Mutating an antibody Fv against a CSD domain-containing protein

The target is a CSD domain-containing protein from Pseudomonadota.

Target sequence: MRGSIKWYDDKKGYGFITSASAGEKDVFLHRSAVISAGLPDVREGQEVIYDFVKNESTGKYSAENIKLV

Starting Fv, with heavy and light chains each numbered sequentially: VH: QVQLVQSGAEVKKPGASVKVSCKASGYTFTDYAMHWVRQAPGQGLEWVGWILPKYDYSFYAQKFRGRVTMTRDTSISTAYMELSRLRSDDTAVYYCARDPSPMSLETMDYWGRGTLVTVSS VL: QAVLTQPPSVSGAPGQRVTISCTGSSSNIWEGLNFHWYQQLPGTAPKLLIYGNNQRRSGVPDRFSGSKSGTSASLAITGLQAEDEADYYCQSYDDDDLVSVFGGGTQLTVL

The two are predicted to dock like this:
């Protein structure tokens, strides 16, 4: 999956990604995914590739395994 | 001016569900998170969960996970909290409260007046 | 599990100073987080008093102040008045689990 960081707030612990696919909803991004990618932060407009993964405990989808492009 | 107008009091039997509404005015509804907080008679405040109306994305306190659903209708600036499988200890005043997210304040700056939900046999 | 502990009650005479403590559990999550304070007058919804540890909301008298040290926060009320008789709650946000937590509340009595 491909998209760009819409916004991210490290103090809040989350943000959202704008999907590159037209008509798709914004994708939830948890701080843990940013840390797991070895990134100190992410900023609005940065292009990323990511997995769209369902969290089984919450039933919610989020971005995982993100990489800057 | 910011106002949060909640639906009227409800009386329910154990095992039923209740859906409380919170209509917002005086601000852009989709720019701010909405919290739900309850208070049993003579007890303290208990956080239930929050919703991001813009994204229809919500988080719940572990105690309520599986029984609570938070939704909204952005066309009428209204947030909803539905609590299912009601028990007598769910009797409480239920408040909605605005969070000035995403401003990183993490507060509840404006509150509704509360909705009393009574669960009795 | 995040817990904020407050004394159940405090009291003071008019004109005196009282403090209300709010202590986070041993989780290291709380050390970098802000604490906020709410006043609840009898029969009313809570109202935000102090945010960001020590910032007074507009319209809150100077005799209310907040502070933070590590995982503990404190609300101080000086020049105590009869109308300060209320319940007071601290609150913080767990930015790992994305949940808010209230303290158990403190009933302030003005003698």
């Amino acid at each position: 999956m491909r998209g760009s960081i819409k916004w991210y707030d490290d103090k809040k612990g989350y943000g959202f990604i704008t999907s590159a696919s037209a008509g798709e909803k914004d994708v939830f991004l948890h701080r843990s995914a940013v840390i797991s990618a070895g990134l100190p932060d992410v900023r609005e407009g940065q292009e990323v590739i990511y997995d769209f993964v369902k969290n089984e405990s919450t039933g919610k989808y989020s971005a995982e395994n993100i990489k800057l492009v | 001016q910011v106002q949060l107008v909640q639906s009227g009091a409800e009386v329910k039997k154990p095992g039923a569900s209740v859906k409380v509404s919170c209509k917002a005015s005086g601000y852009t509804f989709t720019d701010y998170a909405m919290h739900w907080v309850r208070q049993a008679p003579g007890q303290g405040l208990e956080w239930v969960g929050w919703i991001l109306p813009k994204y229809d994305y919500s988080f719940y306190a572990q105690k309520f996970r599986g029984r609570v659903t938070m939704t909204r209708d952005t066309s009428i600036s209204t947030a909803y909290m539905e609590l299912s499988r009601l028990r007598s200890d769910d009797t409480a005043v239920y408040y909605c409260a605005r969070d000035p997210s995403p401003m990183s304040l993490e507060t509840m700056d404006y509150w509704g007046r509360g909705t009393l939900v009574t669960v009795s046999s | 599990q995040a817990v904020l502990t407050q004394p159940p009650s405090v009291s003071g005479a008019p004109g005196q100073r009282v403090t209300i403590s709010c202590t986070g559990s041993s989780s290291n999550i709380w050390e970098g987080l802000n604490f906020h304070w709410y006043q609840q007058l009898p029969g009313t919804a809570p109202k935000l008093l102090i945010y960001g540890n020590n910032q007074r909301r507009s319209g809150v008298p100077d005799r209310f102040s907040g502070s933070k040290s590590g995982t503990s926060a404190s609300l101080a009320i000086t020049g105590l008045q009869a109308e300060d008789e209320a319940d007071y709650y601290c609150q913080s946000y767990d930015d790992d689990d994305l949940v808010s937590v209230f303290g158990g509340g403190t009933q302030l009595t003005v003698l």

All structures and binding outcomes here are computed predictions, with no measurements behind them.

Round 1 is heavy Y55N + Y57Q + F59Y, in CDR-H2. Heavy Tyr55 hydrogen-bonds to target Trp7 and rests against Phe16 and Asp26. Heavy Tyr57 and Phe59 touch target Phe28, and Tyr57 also reaches target Lys60. Engineered into the starting design, these mutations are predicted to loosen binding greatly. No reliable bound structure emerges, and no single mutation can be blamed. The starting design remains the parent.

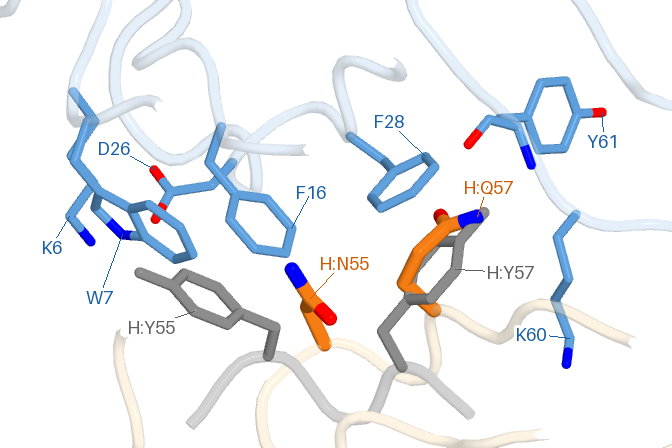
Heavy Y57Q and Y55N near target Trp7, Phe16, Phe28 and Lys60, with old side chains gray, new ones orange and target residues blue. The close-ups each come from a single predicted structure, whose polar contacts are dashed; the text follows the consensus of the predictions, so the two can differ.

Round 2 is heavy Y57I, replacing the ring against target Phe28 and Lys60. The variant is expected to be less able to bind. Isoleucine keeps Phe28 but loses Lys60, probably for lack of reach.

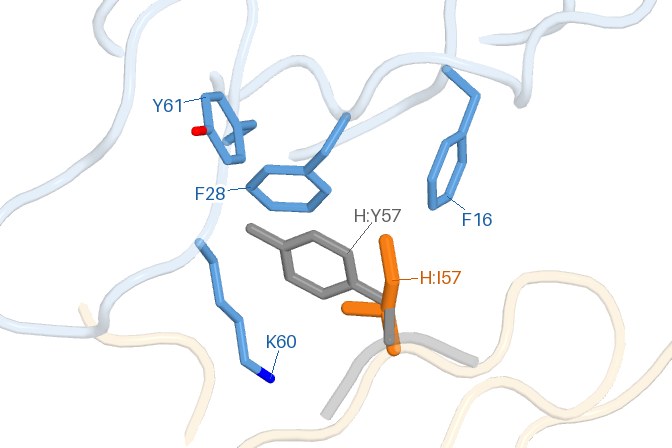
Heavy Y57I with target Phe16, Phe28, Lys60 and Tyr61.

Round 3 is heavy L52F + heavy Y57R + light L98M. Besides Tyr57, this replaces heavy Leu52, which touches target Tyr14 and Phe16, and light Leu98, which sits among target Gly13, Tyr14, Phe28 and His30. Introducing them lowers predicted binding sharply. The complex is too uncertain to show which change matters.

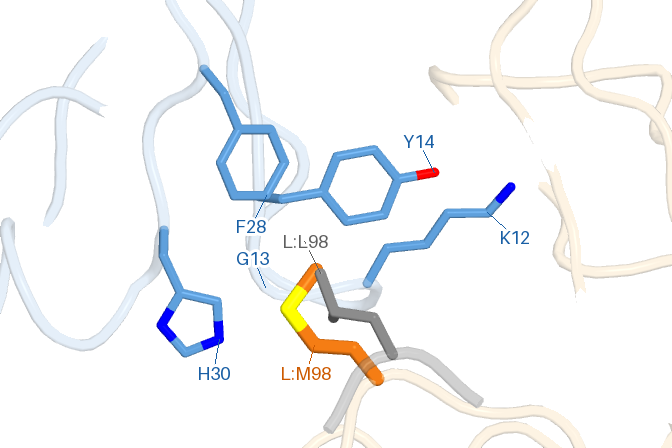
Light L98M with target Gly13, Tyr14, Phe28 and His30.

Round 4 is heavy Y55V, at the tyrosine contacting target Trp7, Phe16 and Asp26. In the parent, this mutation greatly loosens modelled binding. Its new contacts are unresolved, but valine lacks both the ring and the hydroxyl that likely suit this aromatic, partly polar patch.

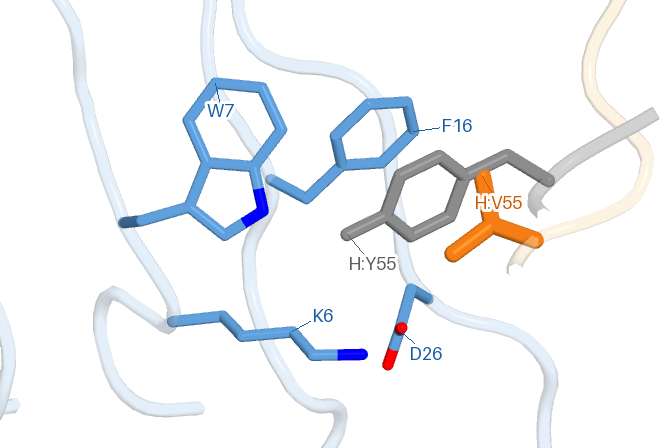
Heavy Y55V with target Lys6, Trp7, Phe16 and Asp26.

Round 5 is light D95W, in CDR-L3. Light Asp95 lies against target Arg31, making a salt bridge and a backbone hydrogen bond. The variant is predicted to bind less well. It cannot be placed reliably, though losing the negative charge is a plausible cost.

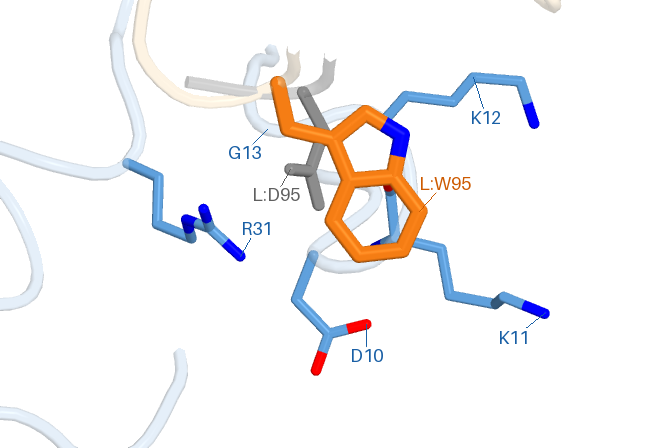
Light D95W with target Lys11, Lys12, Gly13 and Arg31.

Round 6 is light L98F, at the leucine among target Gly13, Tyr14, Phe28 and His30. Introducing it is expected to lower binding greatly. No dependable complex results; a rigid ring may be too bulky for this space.

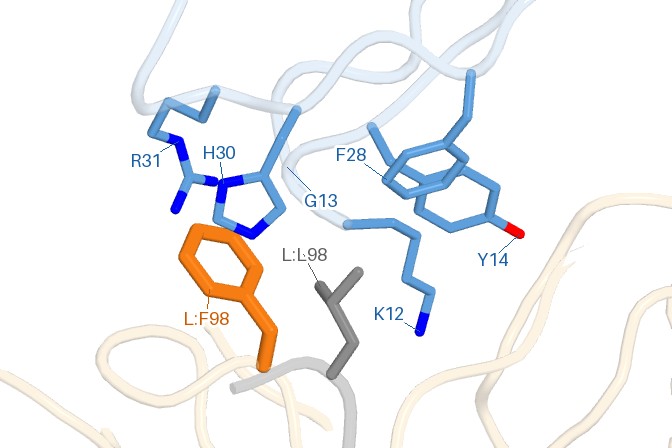
Light L98F with target Gly13, Tyr14, Phe28 and His30.

Round 7 is heavy L52I + D99G + M108F. Heavy Leu52 touches target Tyr14 and Phe16, while Asp99 and Met108 in CDR-H3 make no lasting target contact. Engineered into the parent, the mutations are predicted to tighten binding greatly, and the variant becomes the parent.

Heavy Ile52 only grazes Tyr14, and the two CDR-H3 replacements still do not engage the target. Heavy Tyr55 gains packing against target Lys6 and Trp7, and heavy Phe59 trades target Phe28 for Thr58. Packing is lost between heavy Trp50 and target Tyr14, and between light Tyr93 and target Lys12. A reshaped CDR-H3 may reseat the Fv, but the credit cannot be divided among the mutations.

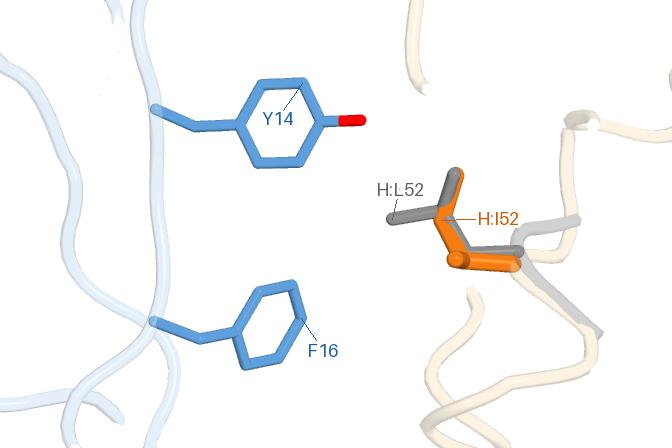
Heavy L52I with target Tyr14 and Phe16.

Round 8 is light D95E, lengthening the acid paired with target Arg31. The variant is modelled as less able to bind. Glutamate leaves Arg31 for target Gly13. Heavy Trp50 gains target Phe28, but heavy Tyr55 loses its Trp7 packing and heavy Arg65 its hydrogen bond to the target Ser57 backbone. Charge alone seems insufficient without aspartate's length.

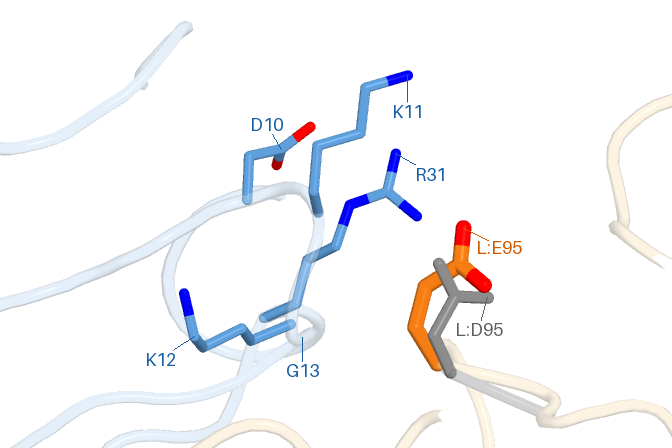
Light D95E with target Lys11, Lys12, Gly13 and Arg31.

Round 9 is light G32R, at a CDR-L1 glycine with no persistent target contact. Introducing it raises predicted binding, and it joins the parent. The arginine sits near target Arg31, where like charges should repel, so the contacts do not explain the gain.

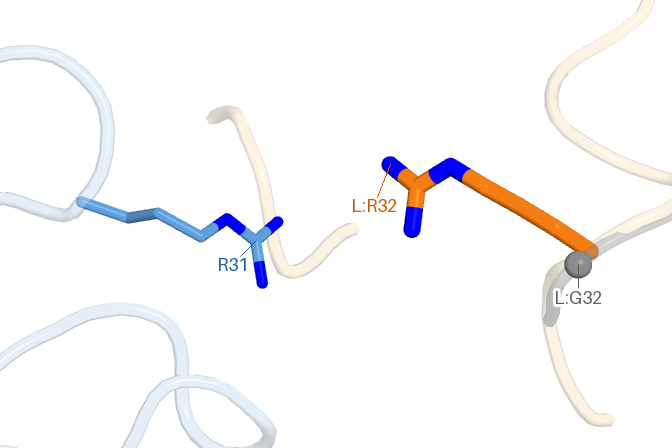
Light G32R with target Arg31.

Round 10 is heavy L105V, shortening a CDR-H3 leucine that leans on target Tyr14. Built into the parent, the mutation loosens computed binding sharply. The bound arrangement is uncertain; valine may fall short of the ring.

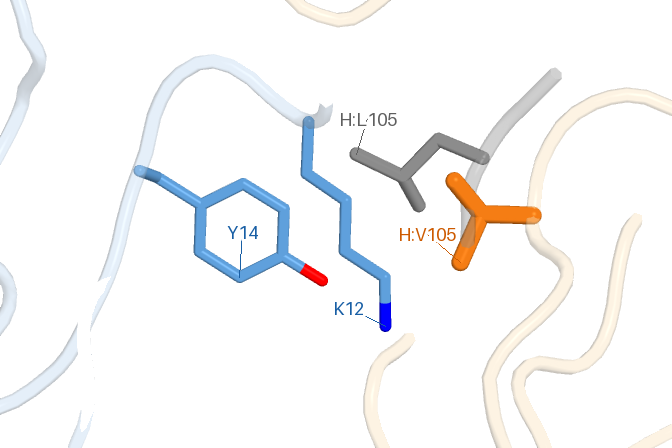
Heavy L105V with target Lys12 and Tyr14.

Round 11 is light D95S, removing the charge that faces target Arg31. The variant is expected to bind less well. Serine loses both links to Arg31 and merely brushes target Lys11, Lys12 and Gly13. That loss apparently outweighs a contact gained between heavy Tyr57 and target Lys60.

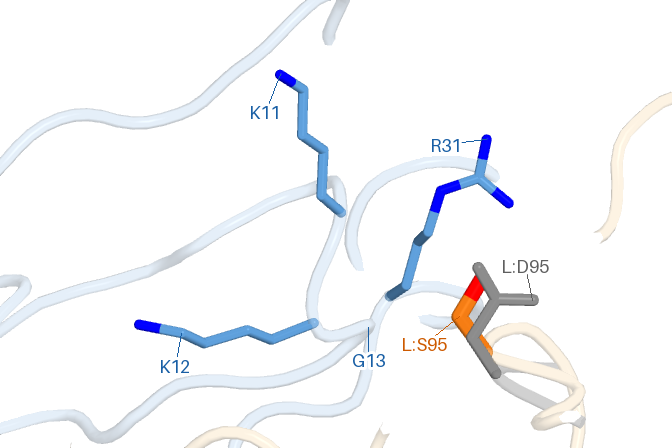
Light D95S with target Lys11, Lys12, Gly13 and Arg31.

Round 12 is light D95E on the parent that now carries light Arg32, where Asp95 still pairs with target Arg31. Introducing it is predicted to lower binding greatly. Glutamate again exchanges Arg31 for Gly13, while heavy Ile52 gains target Tyr14 and heavy Tyr55 loses target Lys6. The extra methylene probably spoils the salt bridge geometry in both backgrounds.

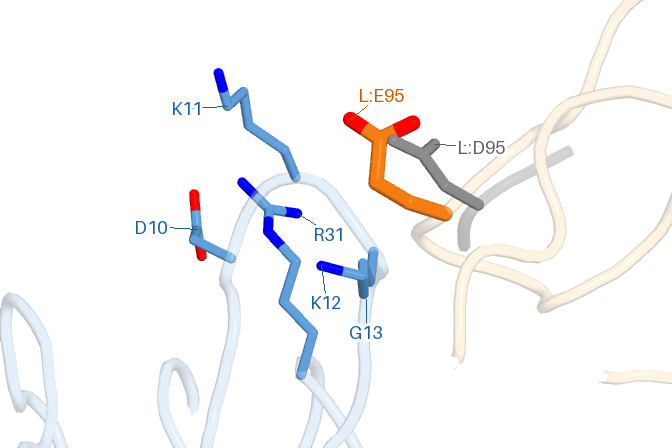
Light D95E with target Asp10, Lys11, Lys12, Gly13 and Arg31.

Round 13 is heavy L105M, at the leucine on target Tyr14. Engineered into the parent, it greatly loosens predicted binding. There is no trustworthy structure to inspect. Valine and methionine are both hydrophobic, so leucine's particular shape seems to matter.

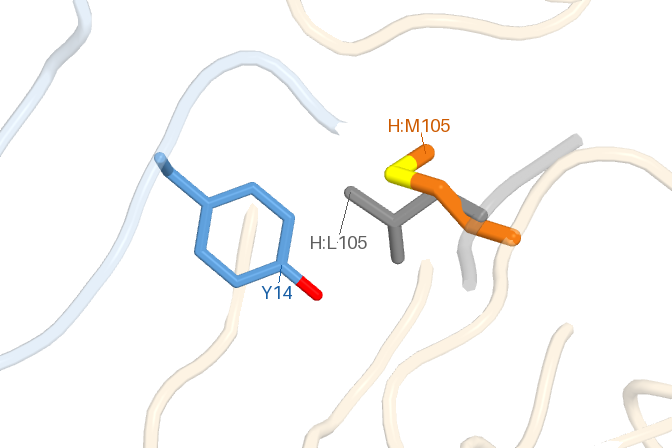
Heavy L105M with target Tyr14.

Round 14 is heavy P100I, at a CDR-H3 proline that does not consistently touch the target. The variant is expected to be better able to bind, and becomes the parent. The isoleucine makes no lasting contact either, but heavy Ile52 settles against target Tyr14 and Phe16, and heavy Phe59 reaches target Lys60. Light Tyr93 loses its hydrogen bond to the target Lys12 backbone, and light Asp95 its backbone hydrogen bond to Arg31. Releasing proline's constraint may let neighbouring loops fit more closely.

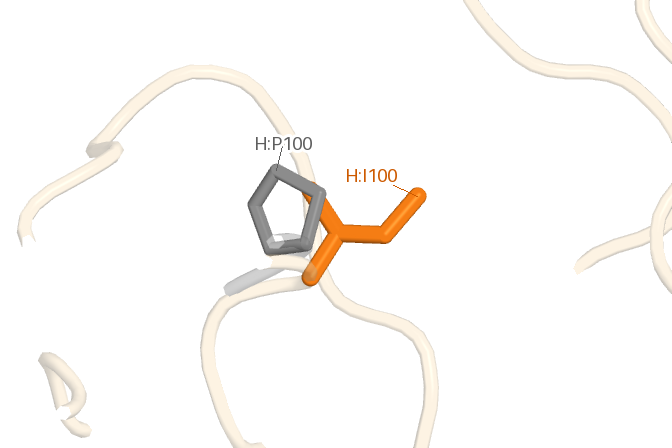
Heavy P100I, with no target residue close enough to draw.

Round 15 is light W30L, at a CDR-L1 tryptophan without a stable target contact. Introducing it leaves predicted binding about the same, and the parent is kept. Leucine does not engage the target either, which probably explains the tolerance.

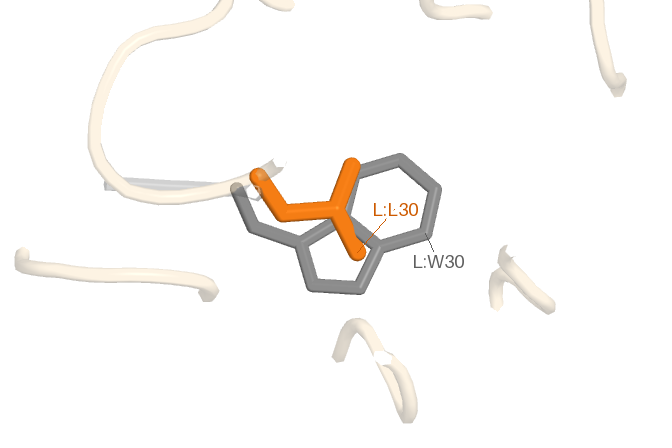
Light W30L, with no target residue close enough to draw.

Round 16 is heavy I52E + Y55W + M103D. Heavy Ile52 touches target Tyr14 and Phe16. Heavy Tyr55 covers target Lys6, Trp7, Phe16 and Asp26, hydrogen-bonding to Trp7. Heavy Met103 lies against target Trp7 and Lys12, with a backbone hydrogen bond to Tyr14. In the parent, these mutations are predicted to loosen binding greatly.

Heavy Glu52 forms a salt bridge with target Lys12 and both touches and hydrogen-bonds to Tyr14, while heavy Asp103 pairs with target Lys11. Heavy Trp55 keeps only the packing with Trp7 and Phe16. Despite some contacts gained elsewhere, heavy Asp56, Tyr57 and Ser58 lose polar links to target Lys25, Tyr61 and Lys60, respectively. The new salt bridges seem not to repay the disturbance to CDR-H2, though the individual effects are unknown.

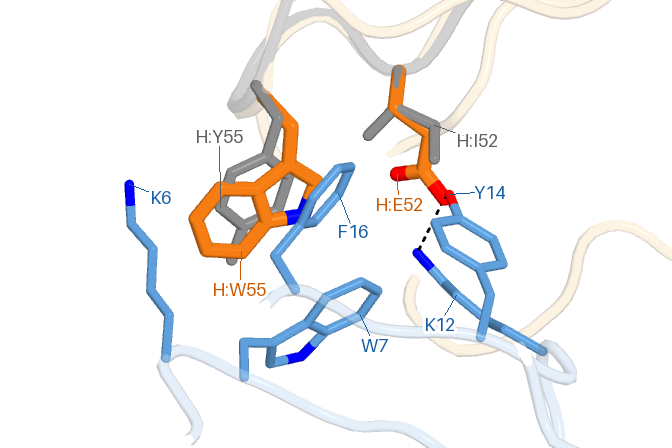
Heavy Y55W and I52E, with the old binder overlaid on the new pose, near target Lys6, Trp7, Lys12, Tyr14 and Phe16.

The best design is the round 14 variant, carrying heavy L52I + D99G + P100I + M108F and light G32R. It is predicted to bind far better than the start, with a confidently modelled interface.

Final sequence: VH: QVQLVQSGAEVKKPGASVKVSCKASGYTFTDYAMHWVRQAPGQGLEWVGWIIPKYDYSFYAQKFRGRVTMTRDTSISTAYMELSRLRSDDTAVYYCARGISPMSLETFDYWGRGTLVTVSS VL: QAVLTQPPSVSGAPGQRVTISCTGSSSNIWERLNFHWYQQLPGTAPKLLIYGNNQRRSGVPDRFSGSKSGTSASLAITGLQAEDEADYYCQSYDDDDLVSVFGGGTQLTVL

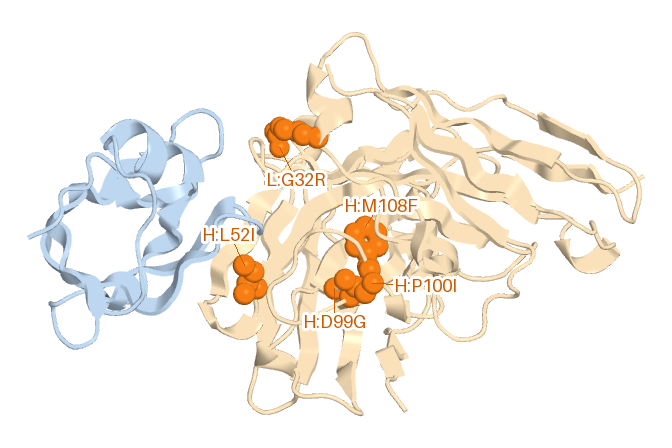
The final complex, with the target pale blue, the binder pale orange and side chains that differ from the start as orange spheres.

The predictions favor a binder that covers the target's aromatic patch of Trp7, Tyr14, Phe16 and Phe28 with closely fitting side chains. That means tyrosines at heavy 55 and 57 and leucines at heavy 105 and light 98. Heavy Ile52 and Met103 add hydrophobic contact, although neither position is tested alone. Around the patch, the models pair light Asp95 and Asp96 with target Arg31, heavy Asp56 with target Lys25, and heavy Ser58, Phe59 and Tyr60 with target Lys60. Light 95 favors aspartate even over glutamate.

The predictions argue against shrinking the contact tyrosines, reshaping the contact leucines, or swapping several packing residues at once, even when salt bridges result. They favor exploring loop positions without direct contacts, since every predicted gain includes such a change in CDR-H3 or CDR-L1.